The site on this DUF5335 family protein from Alteromonadaceae poses a mixed chemical problem: a greasy, strand-borne strip lies among acidic side chains, with a few basic residues at its edges. A binder has to cover the strip without leaving the charges unanswered. The binder here is a nanobody, numbered sequentially along the chain shown. All structures and binding effects described below are computed, and none has been measured.

Target: MTTHKIEKKHWQDYFDGLSKQFSGRRIEIEVDSLQIGSQVVAKSILLTGIMFDSKDNSLEIITPDLVHTIKDPDSIYVDVDNGILKHIAIKSDETGGEQIIKFIPPLSLTFIK

Starting nanobody, the first reference: DVQLQASGGGSVQAGGSLRLSCVASQNIFSSNYPGWYRQVPGSQRERVALIYKDRIIYAGSVEGRFTISRDNAKNSIYLQMNNLKPEDSAVYYCRANSRGIYWGQGTQVTVSS

The predicted pose of the binder on its target:
Amino acid sequence: MTTHKIEKKHWQDYFDGLSKQFSGRRIEIEVDSLQIGSQVVAKSILLTGIMFDSKDNSLEIITPDLVHTIKDPDSIYVDVDNGILKHIAIKSDETGGEQIIKFIPPLSLTFIK
Amino acid sequence: DVQLQASGGGSVQAGGSLRLSCVASQNIFSSNYPGWYRQVPGSQRERVALIYKDRIIYAGSVEGRFTISRDNAKNSIYLQMNNLKPEDSAVYYCRANSRGIYWGQGTQVTVSS
């Protein structure tokens, strides 16, 4: 089992720590809707930061071109296998679906255990 | 049309300091997420420091050594680089977005051991 839910109380620290570790990493952002299926909304874009803003209750995916904002996430899951992060899944009841951030290539993490 | 002019690069011994400046032809740093990026030949451009909302995001490799700042009266951002290391050698680019994405032309930083 490689999928793990991140508890909301840890979101800010988790993404702050993650943002320190990626350098030059590219991502793909896919939006899945129950009504219209999956749609790739960003393909191979440079990731410069991921931040949970507790004041606005939003996950901010920061790129050189834009900030992709995910409002009011309900749950966040990470797919990590042997220290390799493949994707982050963000579920939101307000959007009726989920958004997936895929790392290209998968990201080797250097978390202190 | 917005122009960004980066300056302040040069050659310095390891442990030294440099201060980069980026001057915009218009007031564009006050309401976006300006930043400094760097690139070595053969690698992708990577984020060094970025201002977003009320927070600053640094690459882990420069945290505690580099400080980004903004002077909106002078349409400028700066990067104070202390305790420089050979791995900091790169072309440094400033970036801003407004009604478009704007990159400076880059300024070379070379750190000798």
């Amino acid at each position: 089992m490689t999928t793990h839910k991140i508890e909301k109380k840890h979101w800010q620290d988790y993404f702050d720590g993650l943002s320190k570790q990626f350098s030059g990493r590219r991502i793909e952002i896919e939006v899945d809707s129950l009504q219209i299926g999956s749609q790739v909304v960003a393909k191979s874009i440079l990731l410069t930061g991921i931040m949970f803003d507790s004041k606005d209750n939003s996950l901010e995916i920061i790129t050189p071109d834009l900030v992709h904002t995910i409002k009011d996430p309900d749950s966040i899951y990470v797919d990590v296998d042997n220290g390799i992060l493949k994707h982050i899944a963000i579920k939101s009841d307000e959007t009726g679906g989920e958004q997936i951030i895929k790392f290209i290539p998968p990201l080797s993490l250097t978390f202190i255990k | 049309d917005v122009q960004l002019q980066a300056s302040g690069g040069g050659s310095v011994q390891a442990g030294g300091s440099l201060r980069l400046s980026c001057v915009a032809s218009q007031n564009i740093f006050s309401s976006n997420y300006p930043g400094w990026y760097r690139q070595v030949p053969g690698s992708q451009r990577e984020r060094v420091a970025l201002i977003y909302k009320d927070r600053i995001i640094y690459a882990g490799s420069v945290e505690g050594r580099f400080t980004i700042s903004r002077d909106n009266a002078k349409n400028s951002i700066y990067l104070q680089m202390n305790n420089l290391k050979p791995e900091d050698s790169a072309v440094y680019y400033c970036r801003a977005n407004s009604r478009g994405i704007y990159w400076g032309q880059g300024t070379q930083v070379t750190v000798s051991s």

On the target, I62, L66, V67, M51 and T48 supply much of the apolar surface. D53, D56, E60, D65 and D16 supply negative charge, and K20, K55 and R26 positive charge. In the starting model, the nanobody's Y33 and Y52 lie over the apolar strip, K53 and R55 pair with acids, and D54 and E63 pair with lysines. CDR3 reaches the P64–D65 loop through R95 and I101.

**Mutant 1: Y52W, N97L, I101V**

Together, these changes are predicted to be advantageous, and the mutant becomes the reference. In CDR2, Y52 touches M51, E60, I62 and V67 and hydrogen-bonds to E60. W52 keeps that hydrogen bond, gives up V67 and reaches F52 and D53. In CDR3, N97 makes only marginal contact with D65, whereas L97 rests against D65 and L66; V101 still touches D65. Y33 trades hydrogen bonds to the backbone of T63 and L66 for one to E60. The larger apolar surface at 52 and 97 probably helps, but the three effects are not separated.

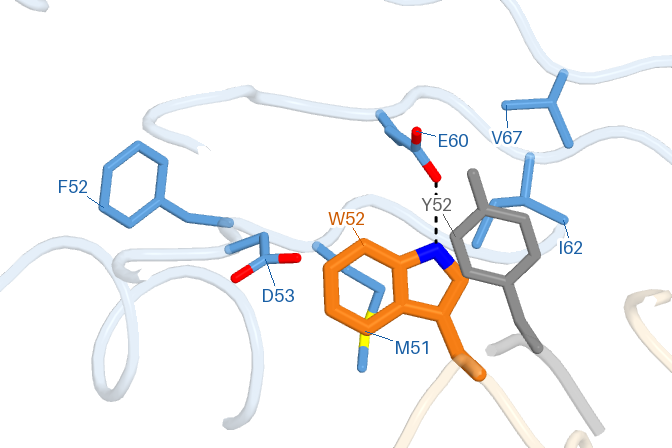
Close-up of Y52W, with the old side chain gray, the new one orange and target residues M51, F52, D53, E60, I62 and V67 blue. The close-ups each come from a single predicted structure, whose polar contacts are dashed; the text goes by what most predictions agree on, which may be fewer bonds.

**Mutant 2: L50F, L97V**

This pair is predicted to be strongly damaging, and the reference stays. L50, in CDR2, sits against I62, while L97 covers D65 and L66. The model gives no dependable placement for the mutant, so its new contacts cannot be read. F50 is bulkier than leucine and V97 is smaller; either could disturb the fit, and nothing here tells them apart.

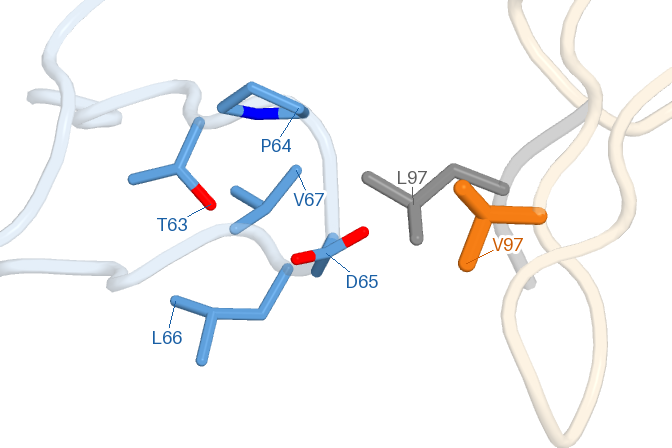
L97V laid onto the earlier design's pose, near target residues T63, P64, D65, L66 and V67.

**Mutant 3: Y33V, W52R, L97V**

The mutant is expected to be a much weaker binder than the unchanged reference. Y33, in CDR1, hydrogen-bonds to E60 and touches V67; W52 spans M51, F52, D53, E60 and I62. Valine cannot make the side-chain hydrogen bond, and arginine replaces a broad aromatic surface with a charged chain. Those losses are a plausible cause, but the binding pose is unreliable and L97V changes at the same time.

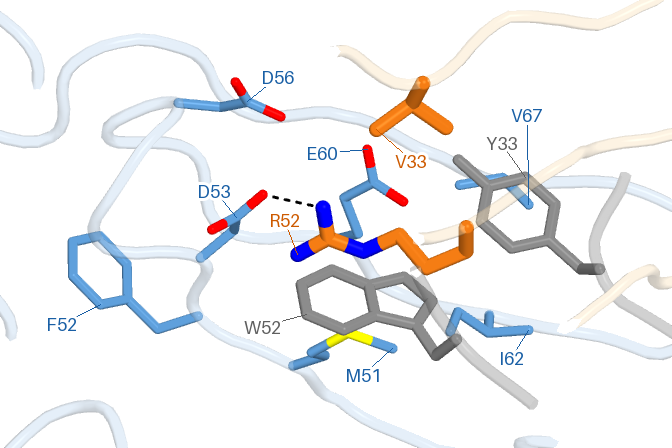
Close-up of W52R and Y33V, with target residues M51, F52, D53, D56, E60, I62 and V67.

**Mutant 4: F29L, V101R**

These two changes are predicted to be advantageous, and the mutant is the new reference. The direct contacts do not explain why: residue 29 in CDR1 has no lasting contact before or after, and R101 loses V101's contact with D65. The differences appear nearby. R95 now forms a salt bridge with D65 and rests on P64, and L50 reaches T48, while W52 no longer touches F52. The new charge pairing at R95 may contribute, though neither change can be credited alone.

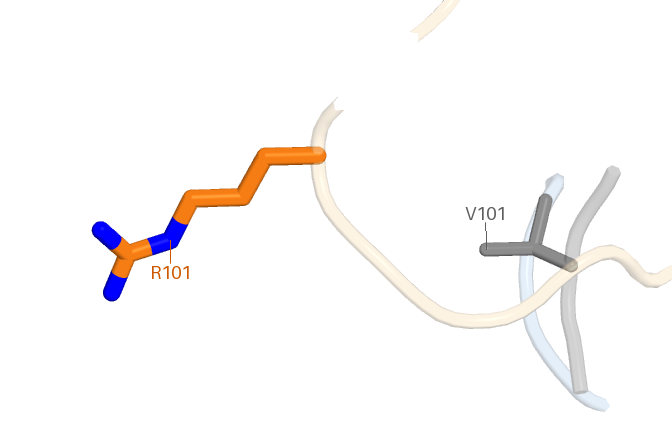
Close-up of V101R, with the old binder laid onto the new pose; no target residue is close enough to be drawn.

**Mutant 5: L50A, Y58N**

The outcome is predicted to be strongly damaging, so the reference holds. L50 fills space against T48 and I62; alanine offers much less apolar surface. Y58, also in CDR2, only grazes K20, so it has little direct contact to lose. The shortened side chain at 50 is the likelier cause, but that is an inference, since the mutant has no trustworthy pose.

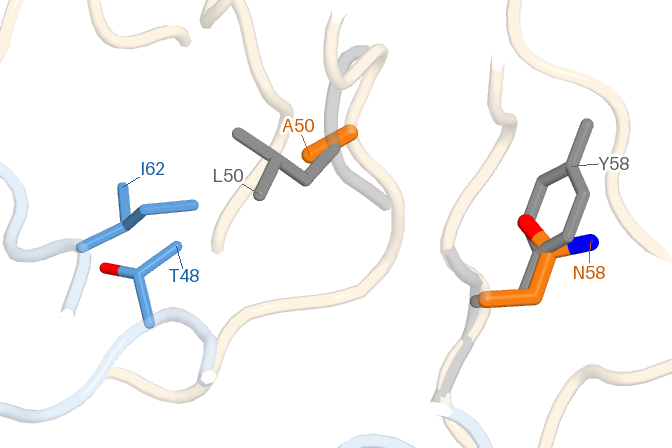
L50A and Y58N laid onto the earlier design's pose, with target residues T48 and I62.

**Mutant 6: W52I, L97R, R99K**

This mutant is expected to be a far weaker binder, and the reference is kept. W52 touches M51, D53, E60 and I62 and hydrogen-bonds to E60; I52 retains only M51 and I62. L97 contributes a backbone-to-backbone hydrogen bond with P64 as well as contacts to D65, L66 and V67. R97 keeps L66 and V67 alone. Residue 99 has at most a glancing role. Losing tryptophan's size and polar contact fits the result, with L97R a possible contributor.

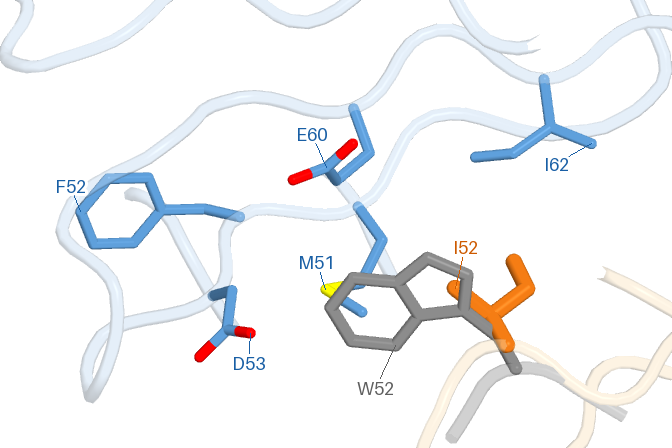
Close-up of W52I, with target residues M51, F52, D53, E60 and I62.

**Mutant 7: W52F, L97R, G100S**

Predicted to be damaging, though not severely, this combination leaves the reference in place. F52 remains aromatic and still covers M51, E60 and I62, but loses the hydrogen bond to E60 and the contact with D53. R97 touches the same three residues as L97 without its backbone hydrogen bond to P64. Residue 100 stays at the fringe of D65. The lost polar contacts may account for the decline.

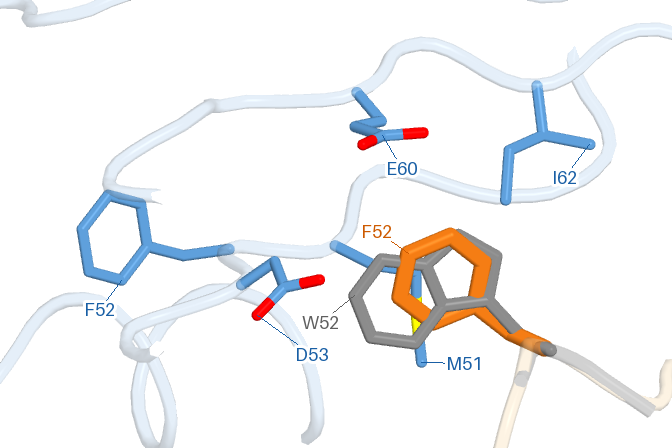
Close-up of W52F, with target residues M51, F52, D53, E60 and I62.

**Mutant 8: K53Q, R95T, R99Y**

The model expects a much weaker binder, so the reference does not change. K53, in CDR2, forms salt bridges with D53, D56 and E60, and R95, in CDR3, forms one with D65. Glutamine and threonine are both uncharged, so neither can replace that pairing. R99 lies only at the edge of D65 and L66. Loss of positive charge facing an acidic surface is a reasonable explanation, although the mutant's pose is not reliable.

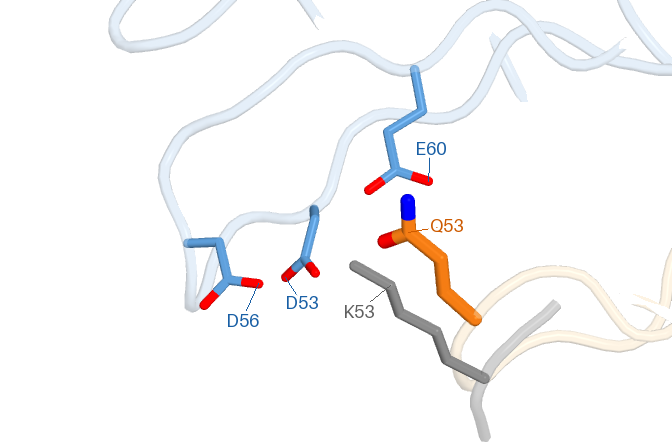
K53Q laid onto the earlier design's pose, with target residues D53, D56 and E60.

**Mutant 9: W52Y, Y58D, R99G**

This set is predicted to be damaging, and the reference stands. Contacts at 52 do not explain it: Y52 touches the same four residues as W52, keeps the hydrogen bond to E60 and adds one to D53. D58 still only brushes K20, and G99 loses a marginal contact. Elsewhere, Y37 loses its hydrogen bond to T48, L50 its contact with T48, and E63 its packing against K20. Tyrosine's smaller aromatic surface may matter, but the cause remains open.

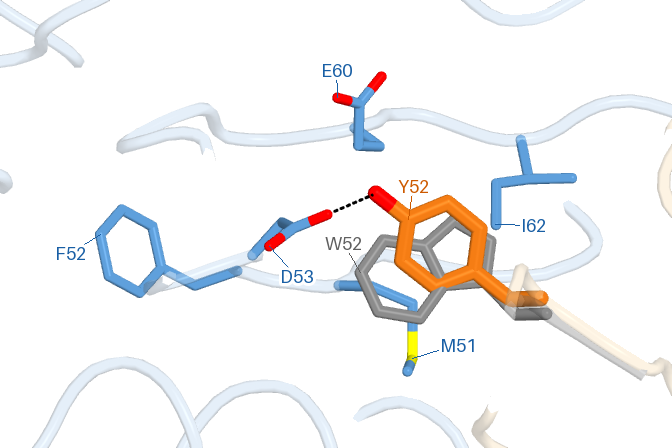
Close-up of W52Y, with target residues M51, F52, D53, E60 and I62.

**Mutant 10: Y58W, L97M**

The pair is predicted to be strongly damaging; the reference remains. Y58 makes only slight contact with K20. L97 is more engaged, covering D65, L66 and V67 while its backbone bonds to that of P64. Methionine is also apolar, so loss of greasy character is not an obvious explanation. With no dependable pose, the contacts leave the result unexplained.

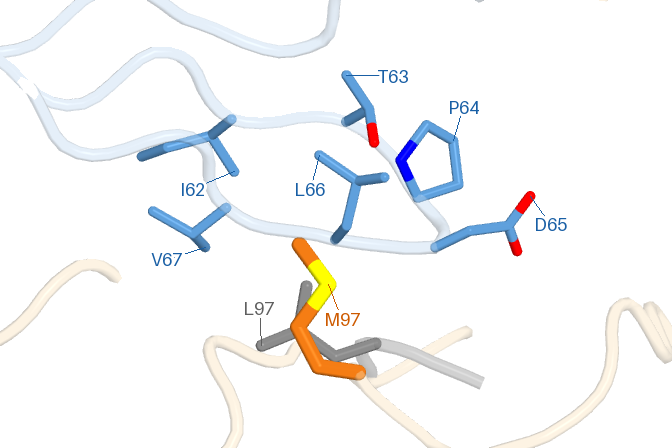
Close-up of L97M, with target residues I62, T63, P64, D65, L66 and V67.

**Mutant 11: W52F, L97Y, S98K**

This mutant is expected to be a much weaker binder than the retained reference. F52 again loses the hydrogen bond to E60 and the contact with D53. Y97 gains contact with P64 while keeping D65, L66 and V67, yet the backbone hydrogen bonds from 97 and 98 to P64 both disappear. K98 only skims P64 and D65. More side-chain contact at 97 evidently does not offset the combined losses.

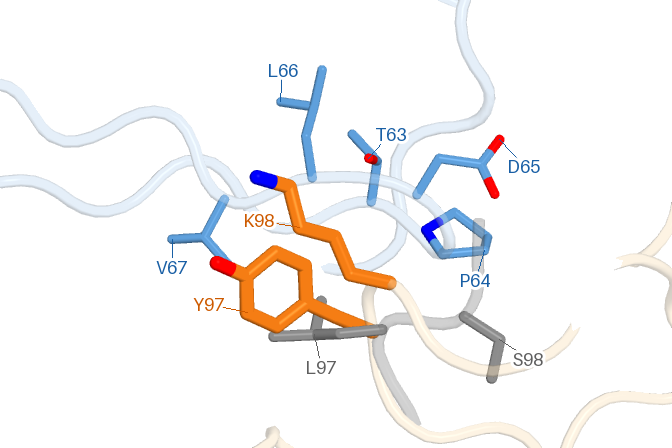
Close-up of L97Y and S98K, with target residues T63, P64, D65, L66 and V67.

**Mutant 12: Y33F, A59L**

Predicted to be strongly damaging, these changes are not carried forward. F33 still touches V67 but, lacking the hydroxyl group, cannot hydrogen-bond to E60. At the end of CDR2, A59 grazes K20, whereas L59 sits against S23. Y37 and L50 lose contacts with T48, and E63 no longer packs on K20. The missing hydroxyl is one likely factor; the bulkier residue at 59 may be another.

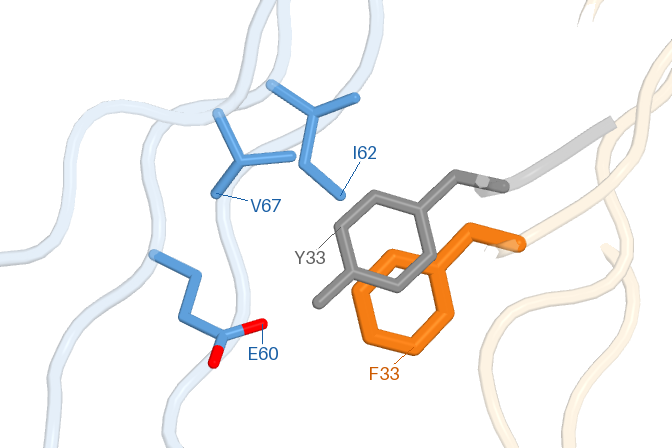
Close-up of Y33F, with target residues E60, I62 and V67.

**Mutant 13: K53W, I57V, G100I**

The combination is expected to be a far weaker binder, and the reference persists. K53 pairs with D53, D56 and E60; tryptophan has no positive charge to offer them. I57 lies against S19 and M51, where valine is slightly smaller, and G100 just meets D65. Lost charge pairing at 53 is the simplest inference, although the pose cannot be trusted and three positions change.

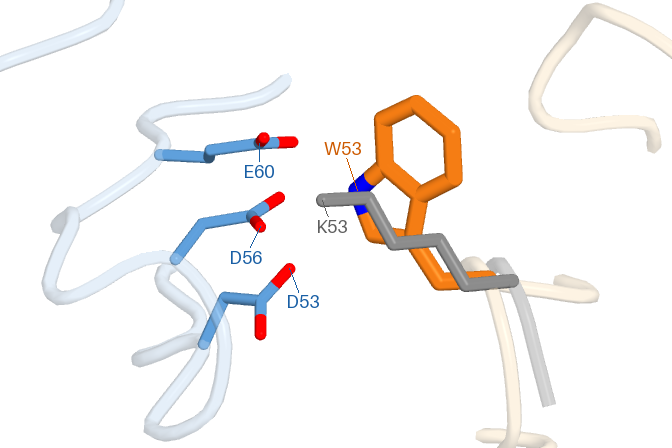
K53W laid onto the earlier design's pose, with target residues D53, D56 and E60.

**Mutant 14: R55V, A96R, L97Y**

These changes are predicted to be strongly damaging, so the reference is retained. R55 forms a salt bridge with D16, touches Q12 and hydrogen-bonds to the backbone of F52. Valine can supply neither the charge nor the side-chain hydrogen bond. A96 sits at the margin of P64, and L97 covers D65, L66 and V67. Losing R55's polar contacts probably hurts, but no reliable pose shows what the other two changes do.

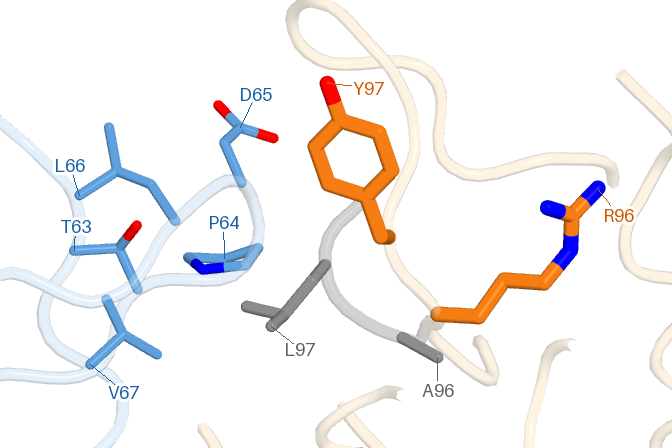
L97Y and A96R laid onto the earlier design's pose, with target residues T63, P64, D65, L66 and V67.

**Mutant 15: W52L, S98T, G100L**

The mutant is expected to be a much weaker binder, leaving the reference as it was. L52 touches only M51, losing D53, E60, I62 and the hydrogen bond. T98 lacks S98's backbone hydrogen bond to P64, and L100 finds no lasting partner. L50 also leaves I62. The smaller, non-aromatic side chain at 52 fits this loss, though the CDR3 changes may add to it.

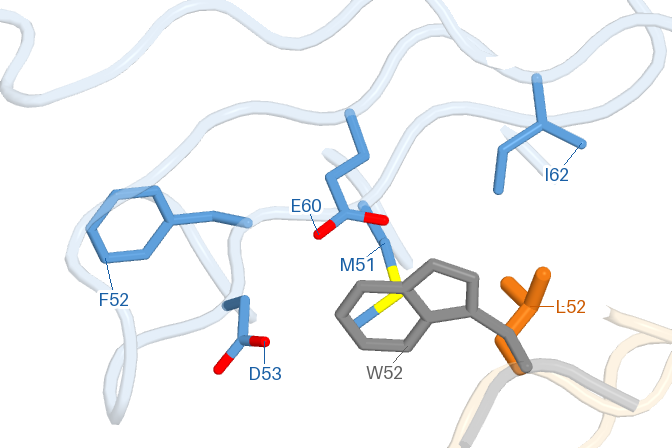
Close-up of W52L, with target residues M51, F52, D53, E60 and I62.

**Mutant 16: I57L, Y58L, L97V**

This trio is predicted to be strongly advantageous, and it becomes the reference. L57 keeps S19 and M51 and adds K20; L58, like Y58, is peripheral to K20. V97 holds L66 and V67 but gives up D65 and the backbone hydrogen bond to P64. Y33 gains contact with I62. Better apolar coverage around 57 and 33 may outweigh the loss at 97, but the changes are not tested separately.

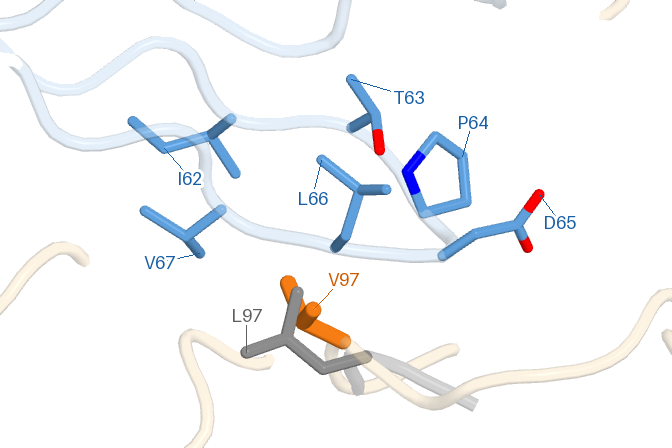
Close-up of L97V, with target residues I62, T63, P64, D65, L66 and V67.

**The overall best design**

The last mutant is the best of the series and is expected to be a far stronger binder than the starting nanobody.

Final sequence: DVQLQASGGGSVQAGGSLRLSCVASQNILSSNYPGWYRQVPGSQRERVALIWKDRILLAGSVEGRFTISRDNAKNSIYLQMNNLKPEDSAVYYCRAVSRGRYWGQGTQVTVSS

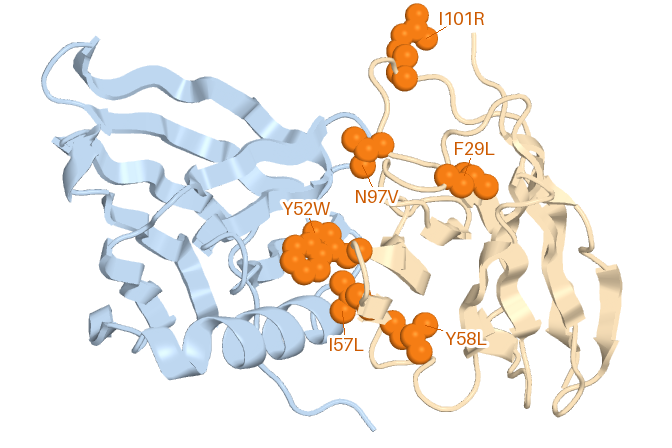
The whole final complex, target pale blue and binder pale orange, with side chains that differ from the start as orange spheres.

**What this target wants from a binder**

The predictions favor a broad aromatic residue at 52, facing M51, D53, E60 and I62. Tryptophan is in every improved design; phenylalanine, tyrosine, isoleucine, leucine and arginine appear only in weaker ones, always with other changes. At 33, tyrosine combines apolar contact with a hydrogen bond to E60, and both replacements accompany large losses.

Positive charge is favored at 53, 55 and 95, opposite the target's acids. Neutral replacements there all fall in strongly weakened mutants. At 50, leucine appears to suit the space near T48 and I62 better than alanine or phenylalanine, again with partner changes.

Position 97 depends on context: leucine and valine both occur in improved designs, yet valine also occurs in two poor ones. Arginine, methionine and tyrosine have no favorable example. Leucines at 57 and 58 are promising only as part of their winning set. Changes at 98 coincide with loss of its backbone hydrogen bond to P64, so serine is the cautious choice. The framework contacts from Y37, Q44, E46, R47 and E63 are never altered directly, so their importance is untested.